The target is a PIN domain-containing protein from Actinomycetes.

Target sequence: MSGTWVLDSEALSLYLRGDRAMTARLAVASKRDVRVITSAATIVEADPQGAHTARLAWALSRLVVEPVTKETAKEAITRMKDSGRTGGHKYALDAIVAATARAAQPPVTVLTSDLDDLKPLCGKQVEVRQV

Starting nanobody, the first parent sequence, with residues numbered sequentially along the chain: QVQLVESGGGSVQAGGSLRLSCAASGYTSNILAIAWFRQAPGKGDERVAVILTSLGITNYADSVKGRFTISQDNAKNTVYLQMNSLKPEDTALYYCASLKKLPSGTAELNWGQGTQVTVSS

Computed backbone of the complex, before any changes:
């Protein structure tokens, strides 16, 4: 019934910094019992600059955080290879996001500012939506 | 509950080095990341470095890249911040934060009380 949303680093950065549209999106997810997930790697990459520590604590407490396991890392490598995105570090974070999304309870939507990078990595079973 | 204790602060001349330690204790299972923040007088908080504990992936603020290095010693439940080429602008209260995954799946931040770093010209 309920779906899963996965935030990439840009979407998470907007949320951590209090962007009104992103905050409203996550309020809708809460009302609809949608699980909102982000990878711990995404949290490391996200830019919280300008956010008060109380906002950071509150915002993160509303998200499901997924660790980056060896299995997640292996799937990320597979996704880079299968999609032809093997150019070093450039795709690694996006591939971790895709691996996290592919393991989540469907239906899964990835929220990103970069559809072109995420769609091939995620594959057809995961919706990718621009934010 | 995670408890974080910082140490290694002090006074140093510009160009000098210090190594800060962040020792974690208590319920430390499921800590996914540890970060160093700093707060200078009259300024907001800045995250200066962060490490993803499982894979050792790091990220740094632009203001400290090339000068600061975050590292971990899992045997001691301790994260370090090596600070080289210190500048007066690095003067701040430095404190660590842990990101822990709770049984509910959501994230919890815990903060240390900090250690003062003072860099004089």
């Amino acid at each position: 019934m309920s779906g899963t949303w996965v935030l990439d680093s840009e979407a998470l950065s907007l949320y951590l910094r209090g962007d009104r549209a992103m905050t409203a999106r996550l309020a809708v997810a809460s009302k609809r019992d949608v699980r909102v997930i982000t990878s711990a790697a995404t949290i490391v990459e996200a830019d919280p600059q300008g956010a008060h520590t109380a906002r950071l604590a509150w915002a993160l407490s509303r998200l499901v955080v997924e660790p980056v396991t060896k299995e997640t890392a292996k799937e990320a490598i597979t996704r880079m290879k299968d999609s032809g995105r093997t150019g070093g570090h450039k795709y690694a974070l996006d591939a971790i996001v895709a691996a996290t999304a592919r393991a989540a309870q469907p239906p899964v939507t990835v929220l990103t500012s970069d559809l072109d990078d995420l769609k091939p990595l995620c594959g057809k079973q995961v919706e990718v939506r621009q934010v | 509950q995670v408890q974080l204790v910082e140490s290694g602060g002090g006074s140093v001349q510009a160009g000098g080095s210090l190594r800060l330690s962040c020792a974690a204790s208590g319920y430390t299972s499921n800590i996914l990341a540890i970060a160093w923040f700093r707060q200078a007088p009259g300024k907001g908080d800045e995250r200066v470095a962060v490490i993803l504990t499982s894979l050792g992936i790091t990220n740094y603020a632009d203001s400290v890249k090339g000068r600061f290095t975050i590292s971990q010693d899992n045997a001691k439940n301790t994260v370090y911040l090596q600070m080289n080429s210190l500048k007066p602008e690095d003067t701040a209260l430095y404190y660590c934060a842990s990101l822990k995954k709770l049984p509910s799946g959501t994230a919890e931040l815990n903060w240390g009380q900090g250690t003062q770093v003072t860099v004089s010209s």

Every structure and every verdict below is computed: predicted interface quality, not measured affinity, decides how each candidate is labelled.

## Candidate 1: Gly105Phe

Problem: I need a binder at least as good as the parent sequence. Is the Gly105Phe variant predicted to clear that bar?

Solution: No, it is predicted to fall far short. Gly105 sits in the binder's third CDR loop (CDR3), where its backbone hydrogen-bonds with the backbone of the target's Val65. With Phe105, the model no longer settles on a reliable placement for this residue. Glycine has no side chain to accommodate, so a likely reason is that a bulky aromatic ring does not fit where the loop runs so close to the target. The parent sequence stays as it was.

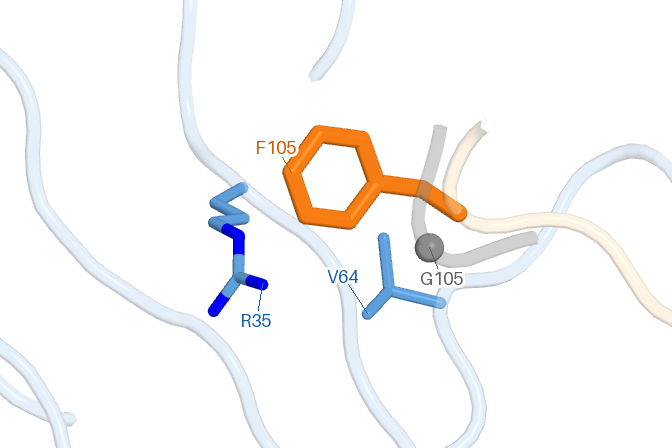
Close-up of Gly105Phe, with the old side chain in gray, the new one in orange and target residues Arg35 and Val64 in blue. Dashes in these pictures mark polar contacts in a single prediction; some don't hold up in repeat predictions, and the text doesn't count them.

## Candidate 2: Ile34Met

Problem: True or false: Ile34Met would cost the binder some of its predicted binding to the target.

Solution: False; the candidate is predicted to gain binding. Residue 34 is in the binder's CDR1, but neither the old isoleucine nor the new methionine makes a steady contact with the target. Both side chains are hydrophobic and similar in size, so this is a mild change. The contacts do not explain the gain, and any effect would have to be indirect. Ile34Met is carried forward into the parent sequence.

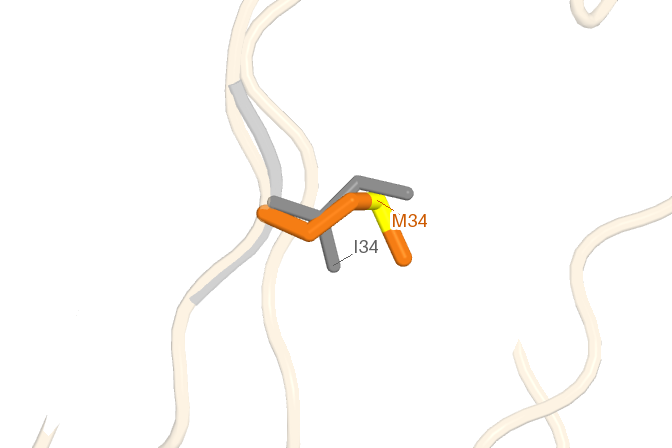
Close-up of Ile34Met, where no target residue is close enough to be drawn.

## Candidate 3: Leu52Trp

Problem: What is the expected affinity change for the Leu52Trp variant?

Solution: A large decrease. Leu52, in the binder's CDR2, rests against the target's Ala40, Ala41 and Val44, a patch of small hydrophobic side chains. Once tryptophan replaces it, the prediction offers no dependable position for the residue. Both side chains are largely hydrophobic, so the likelier trouble is size: the wide indole probably has too little room here. The parent sequence keeps Leu52.

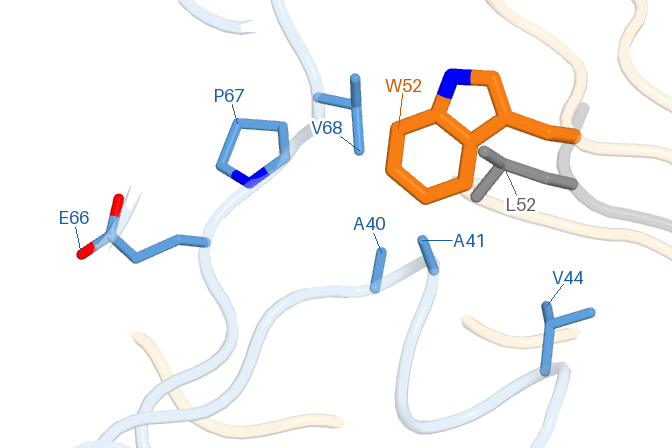
Close-up of Leu52Trp with target residues Ala40, Ala41, Val44, Glu66, Pro67 and Val68.

## Candidate 4: Lys101Leu

Problem: I would be grateful to learn whether the Lys101Leu variant is expected to keep, gain or lose binding to the target.

Solution: It is likely to keep it, with no real change predicted. Lys101 is in the binder's CDR3. Its side chain hydrogen-bonds to the backbone of the target's Val65, lies against Val65 and forms a salt bridge with Glu66. Leu101 gives up both polar interactions and instead packs against the target's Val65 and Pro67. Nearby, the binder's Ala107 loses its packing on the target's Leu60. The added hydrophobic contact may roughly repay the lost charge pairing. The change is not carried forward.

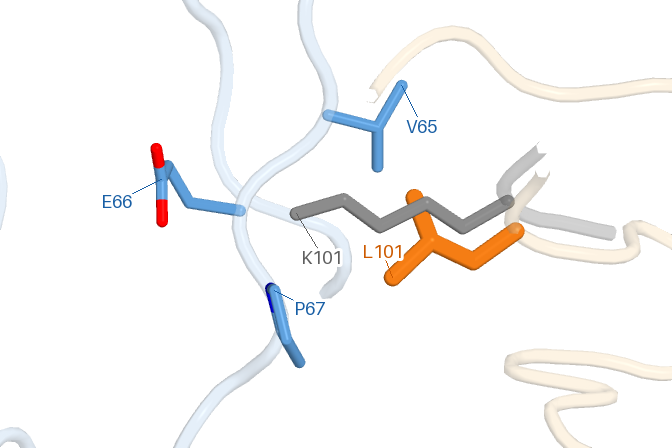
Close-up of Lys101Leu with target residues Val65, Glu66 and Pro67.

## Candidate 5: Asn30Gly with Lys101Arg

Problem: Asn30Gly and Lys101Arg, made together: keep or toss, going by predicted binding?

Solution: Either; predicted binding is essentially unaffected. Residue 30 of the binder has no steady contact with the target as asparagine or as glycine. At position 101, arginine keeps the positive charge, the salt bridge with the target's Glu66 and the side-chain hydrogen bond to the backbone of Val65. Its packing moves from Val65 to Pro67, and it comes close to the target's Arg35, which is also positive. That repulsion may offset whatever arginine offers, though the two changes cannot be judged separately. The parent sequence retains Asn30 and Lys101.

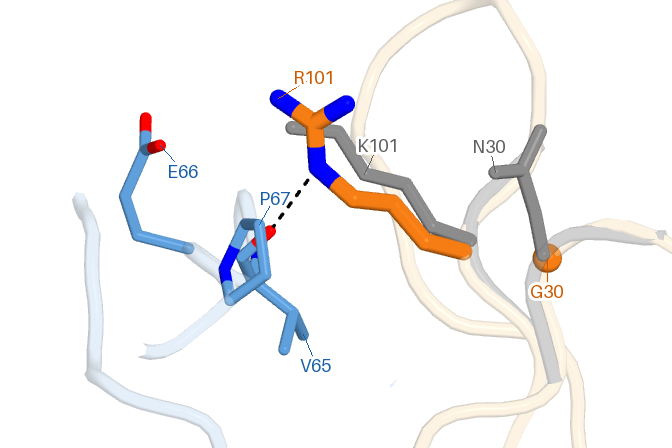
Close-up of Lys101Arg and Asn30Gly with target residues Val65, Glu66 and Pro67.

## Candidate 6: Leu32Ile with Leu109Phe

Problem: Compare the variant carrying Leu32Ile and Leu109Phe with the parent sequence: which is predicted to bind the target more tightly?

Solution: The parent sequence does. Leu32, in the binder's CDR1, packs against the target's Ala40, Val65 and Pro67; Ile32 keeps only Val65. In CDR3, Phe109 holds on to Leu109's partners, the target's Leu56, Ala57 and Leu60, and adds Thr53. Elsewhere, the binder's Asn59 loses a side-chain hydrogen bond to the backbone of the target's Glu45. The thinner hydrophobic contact at position 32 is a plausible cause, but with both changes present neither can be blamed alone.

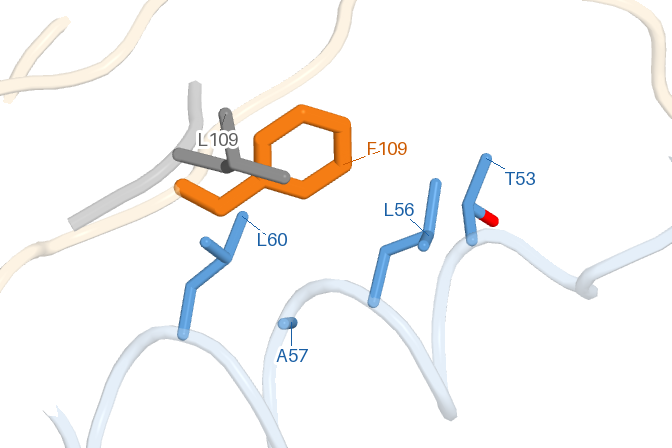
Close-up of Leu109Phe with target residues Thr53, Leu56, Ala57 and Leu60.

## Candidate 7: Leu32Val

Problem: I need a binder at least as good as the parent sequence. Is the Leu32Val variant expected to clear that bar?

Solution: No, it is expected to fall short. This time position 32 changes alone. Leu32 touches the target's Ala40, Val65 and Pro67, whereas Val32 reaches only Ala40. The binder's Tyr95 picks up packing on the target's Thr53, which evidently does not make up the difference. Valine is just as greasy but smaller, so the simplest reading is that it covers less of this hydrophobic surface. Leu32 remains in the parent sequence.

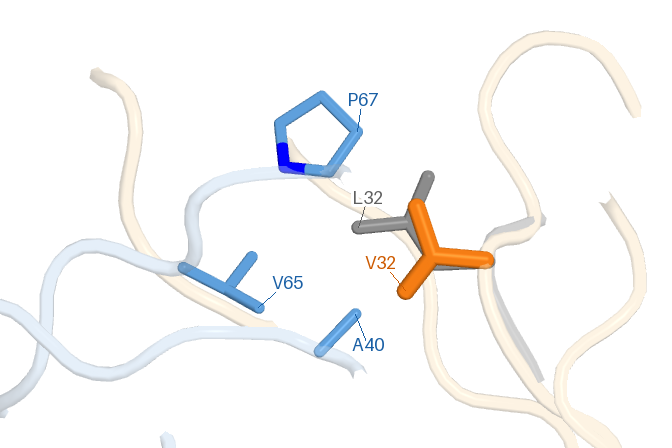
Close-up of Leu32Val with target residues Ala40, Val65 and Pro67.

## Candidate 8: Leu32Asn with Ser54Gly

Problem: True or false: Leu32Asn and Ser54Gly together would cost the binder some of its predicted binding to the target.

Solution: True, and the predicted loss is large. Asn32 keeps contact with the target's Ala40 but not with Val65 or Pro67. Ser54, in the binder's CDR2, only grazes the target's Val68, and Gly54 has no steady contact at all. Putting a polar amide against a hydrophobic patch is a probable source of trouble, although the pairing leaves the share due to Ser54Gly unknown. Neither change is carried forward.

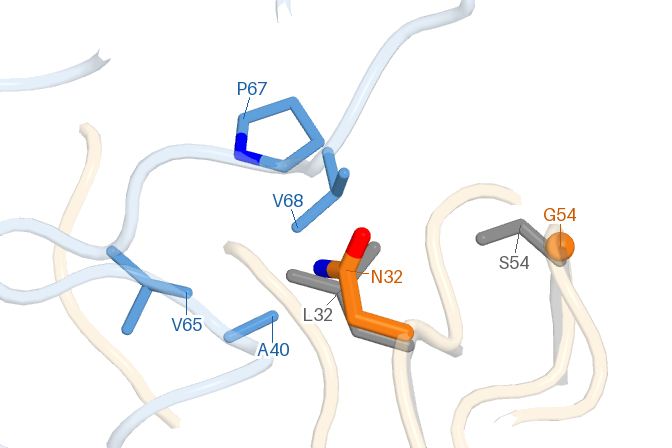
Close-up of Leu32Asn and Ser54Gly with target residues Ala40, Val65, Pro67 and Val68.

## Candidate 9: Leu52Glu with Leu55Val

Problem: What is the expected affinity change for the variant with Leu52Glu and Leu55Val?

Solution: A large decrease. Both positions are in the binder's CDR2. In the parent sequence Leu52 packs on the target's Ala40, Ala41 and Val44, while Leu55 packs on Val68. In the candidate, neither new residue can be placed with any certainty. Glutamate brings a negative charge to a patch that offers it only hydrophobic side chains, which probably hurts; Leu55Val may contribute too, and this candidate cannot tell them apart. The parent sequence is unchanged.

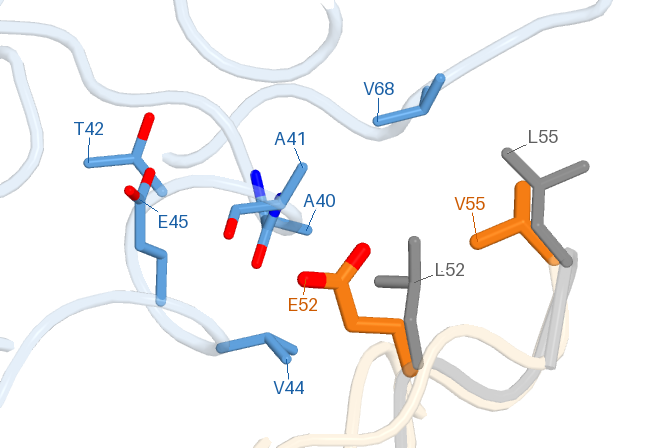
Close-up of Leu52Glu and Leu55Val, the variant laid onto the parent's pose, with target residues Ala40, Ala41, Thr42, Val44, Glu45 and Val68.

## Candidate 10: Ala107Gly

Problem: I would be grateful to learn whether the Ala107Gly variant is expected to keep, gain or lose binding to the target.

Solution: It is likely to gain binding. Ala107, in the binder's CDR3, packs its small side chain on the target's Leu60 and Val65. Gly107 gives up that packing, and its backbone instead hydrogen-bonds with the backbone of the target's Leu60, Ser61 and Leu63. Losing even a methyl group may let the loop sit closer to the target, which would suit those bonds. Ala107Gly joins Ile34Met in the parent sequence.

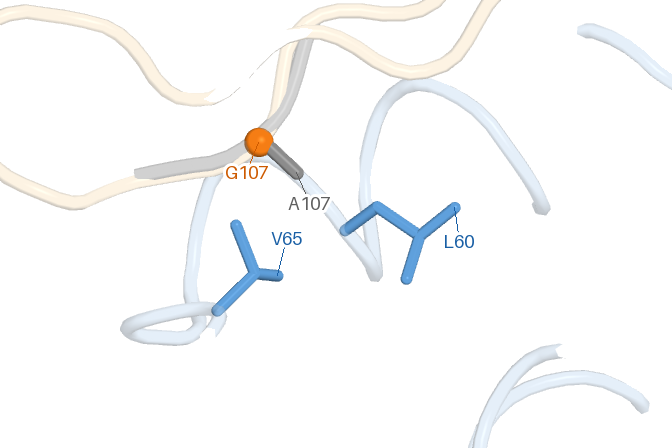
Close-up of Ala107Gly with target residues Leu60 and Val65.

## Candidate 11: Leu32Val with Gly107Ile

Problem: Leu32Val and Gly107Ile, made together: keep or toss, going by predicted binding?

Solution: Toss; binding is predicted to worsen greatly. Val32 now has no steady contact with the target. Ile107 packs on the target's Leu60 and Val65, but of the three backbone hydrogen bonds made by Gly107 only the one with Leu60 survives. The binder's Lys101 also loses its salt bridge with the target's Glu66. Leu32Val alone brought a smaller predicted loss in an earlier parent, so the bulk of Ile107 may well add to the damage, but that remains an inference. The parent sequence keeps Leu32 and Gly107.

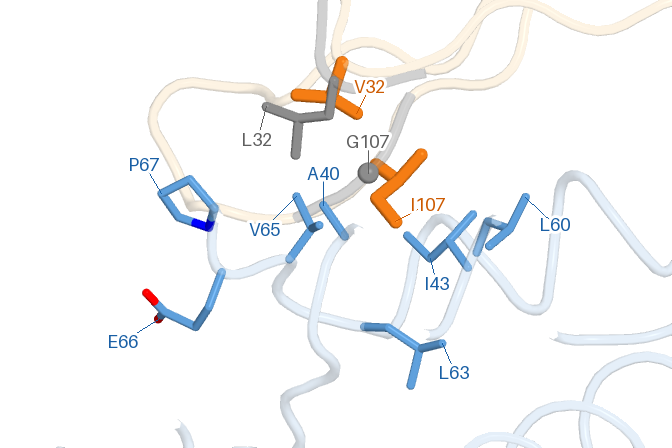
Close-up of Gly107Ile and Leu32Val with target residues Ala40, Ile43, Leu60, Leu63, Val65, Glu66 and Pro67.

## Candidate 12: Ile51Val

Problem: Compare the Ile51Val variant with the parent sequence: which is predicted to bind the target more tightly?

Solution: Neither; they look equivalent. Ile51 belongs to the binder's CDR2 but makes only marginal contact with the target's Val44, and Val51 does the same. Trading one hydrophobic side chain for a slightly smaller one probably matters little where so little contact is at stake. The change is not carried forward.

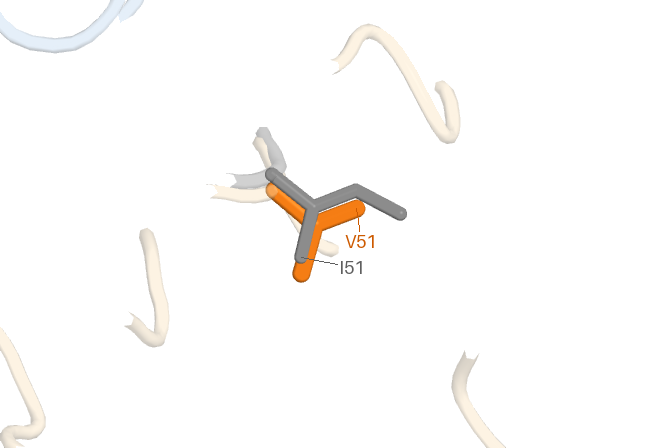
Close-up of Ile51Val, where no target residue is close enough to be drawn.

## Candidate 13: Lys101Ser

Problem: I need a binder at least as good as the parent sequence. Is the Lys101Ser variant predicted to clear that bar?

Solution: Yes, it is predicted to match it. That is notable, because Ser101 drops the salt bridge with the target's Glu66 and the hydrogen bond to the backbone of Val65, leaving only a faint touch on Val65. The lysine's charged interactions may be worth little overall, perhaps because the charge must give up water to make them. The parent sequence still carries Lys101.

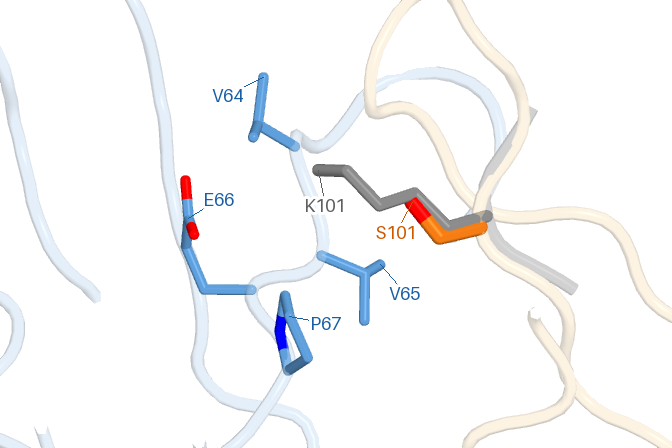
Close-up of Lys101Ser with target residues Val64, Val65, Glu66 and Pro67.

## Candidate 14: Ala33Val with Lys101Arg

Problem: True or false: Ala33Val and Lys101Arg together would cost the binder some of its predicted binding to the target.

Solution: False; the pair is predicted to gain binding. Ala33, in the binder's CDR1, scarcely meets the target's Val44, while the larger Val33 packs on it. Arg101 keeps the salt bridge with the target's Glu66 and the side-chain hydrogen bond to Val65's backbone, and again packs on Pro67 while sitting near Arg35. The binder's Leu99 gains packing on the target's Leu60 and Val65, and Leu52 loses Val44. The extra hydrophobic contact from Val33 may help, but the changes were not separated. Both are carried forward.

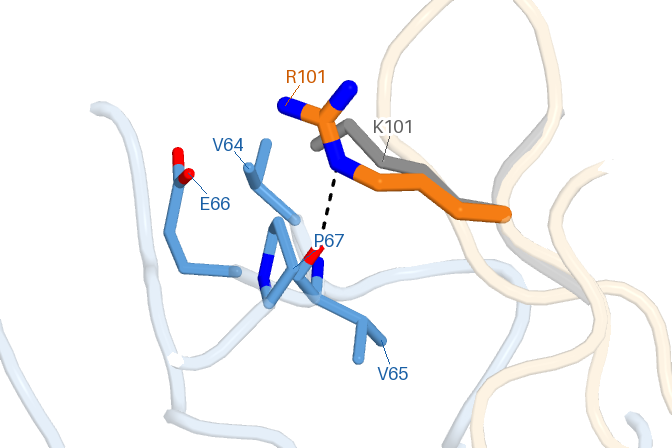
Close-up of Lys101Arg with target residues Val64, Val65, Glu66 and Pro67.

## Candidate 15: Leu52Ser

Problem: What is the expected affinity change for the Leu52Ser variant?

Solution: None to speak of. In the current parent Leu52 packs on the target's Ala40 and Ala41; Ser52 gives that up for a light brush with Val44. Meanwhile the binder's Val33 gains packing on the target's Ala40 and Ile43, which may compensate. Serine is also small and uncharged, unlike the tryptophan and glutamate tried here before. The parent sequence keeps Leu52.

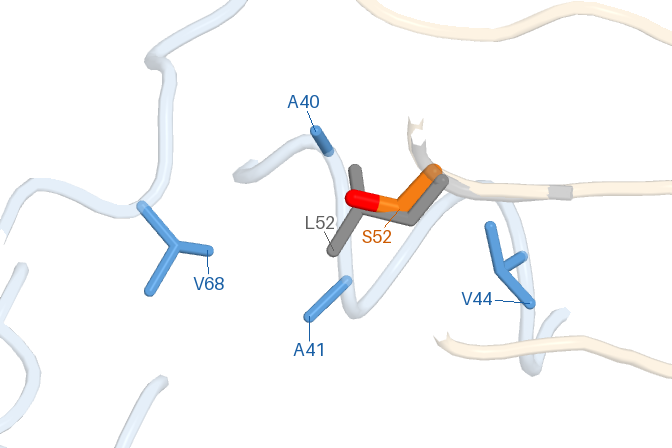
Close-up of Leu52Ser with target residues Ala40, Ala41, Val44 and Val68.

## What this target wants from a binder

The best design overall is candidate 14, which carries Ala33Val, Ile34Met, Lys101Arg and Ala107Gly, and is predicted to be far better than the starting nanobody.

Final sequence: QVQLVESGGGSVQAGGSLRLSCAASGYTSNILVMAWFRQAPGKGDERVAVILTSLGITNYADSVKGRFTISQDNAKNTVYLQMNSLKPEDTALYYCASLKRLPSGTGELNWGQGTQVTVSS

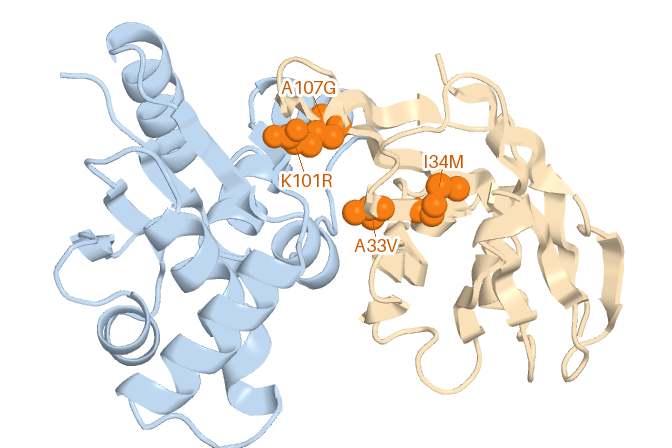
The whole final complex, with the target in pale blue, the binder in pale orange and the side chains that differ from the start as orange spheres.

The predictions favor a binder that lays modest hydrophobic side chains on the target's Ala40, Val44, Val65 and Pro67. Leucine is the best residue tried at position 32: valine alone does worse, and isoleucine and asparagine do worse in company with other changes. Valine at 33 looks useful, though it arrived with Lys101Arg. At 52, leucine and serine come out level in the final context, while tryptophan, and glutamate paired with Leu55Val, fare badly in an earlier one. Bulk and charge are the things to avoid there.

In CDR3, the predictions favor glycine at 105 and 107, where the binder's backbone bonds with the target's. Phenylalanine at 105 is strongly disfavored, and so is isoleucine at 107, with the caveat that it was tried alongside Leu32Val. Position 101 is forgiving: leucine and serine match lysine, and arginine appears only in pairs, one level and one better.

Other contacts were never put to the test. Arg47's side chain hydrogen-bonds to the backbone of the target's Ile43, Val44 and Ala46, and Leu109 packs on Leu56, Ala57 and Leu60. Keeping them is sensible, but their worth is assumed from the modelled contacts. Ile34Met is a reminder that a predicted gain can come without any visible contact to explain it.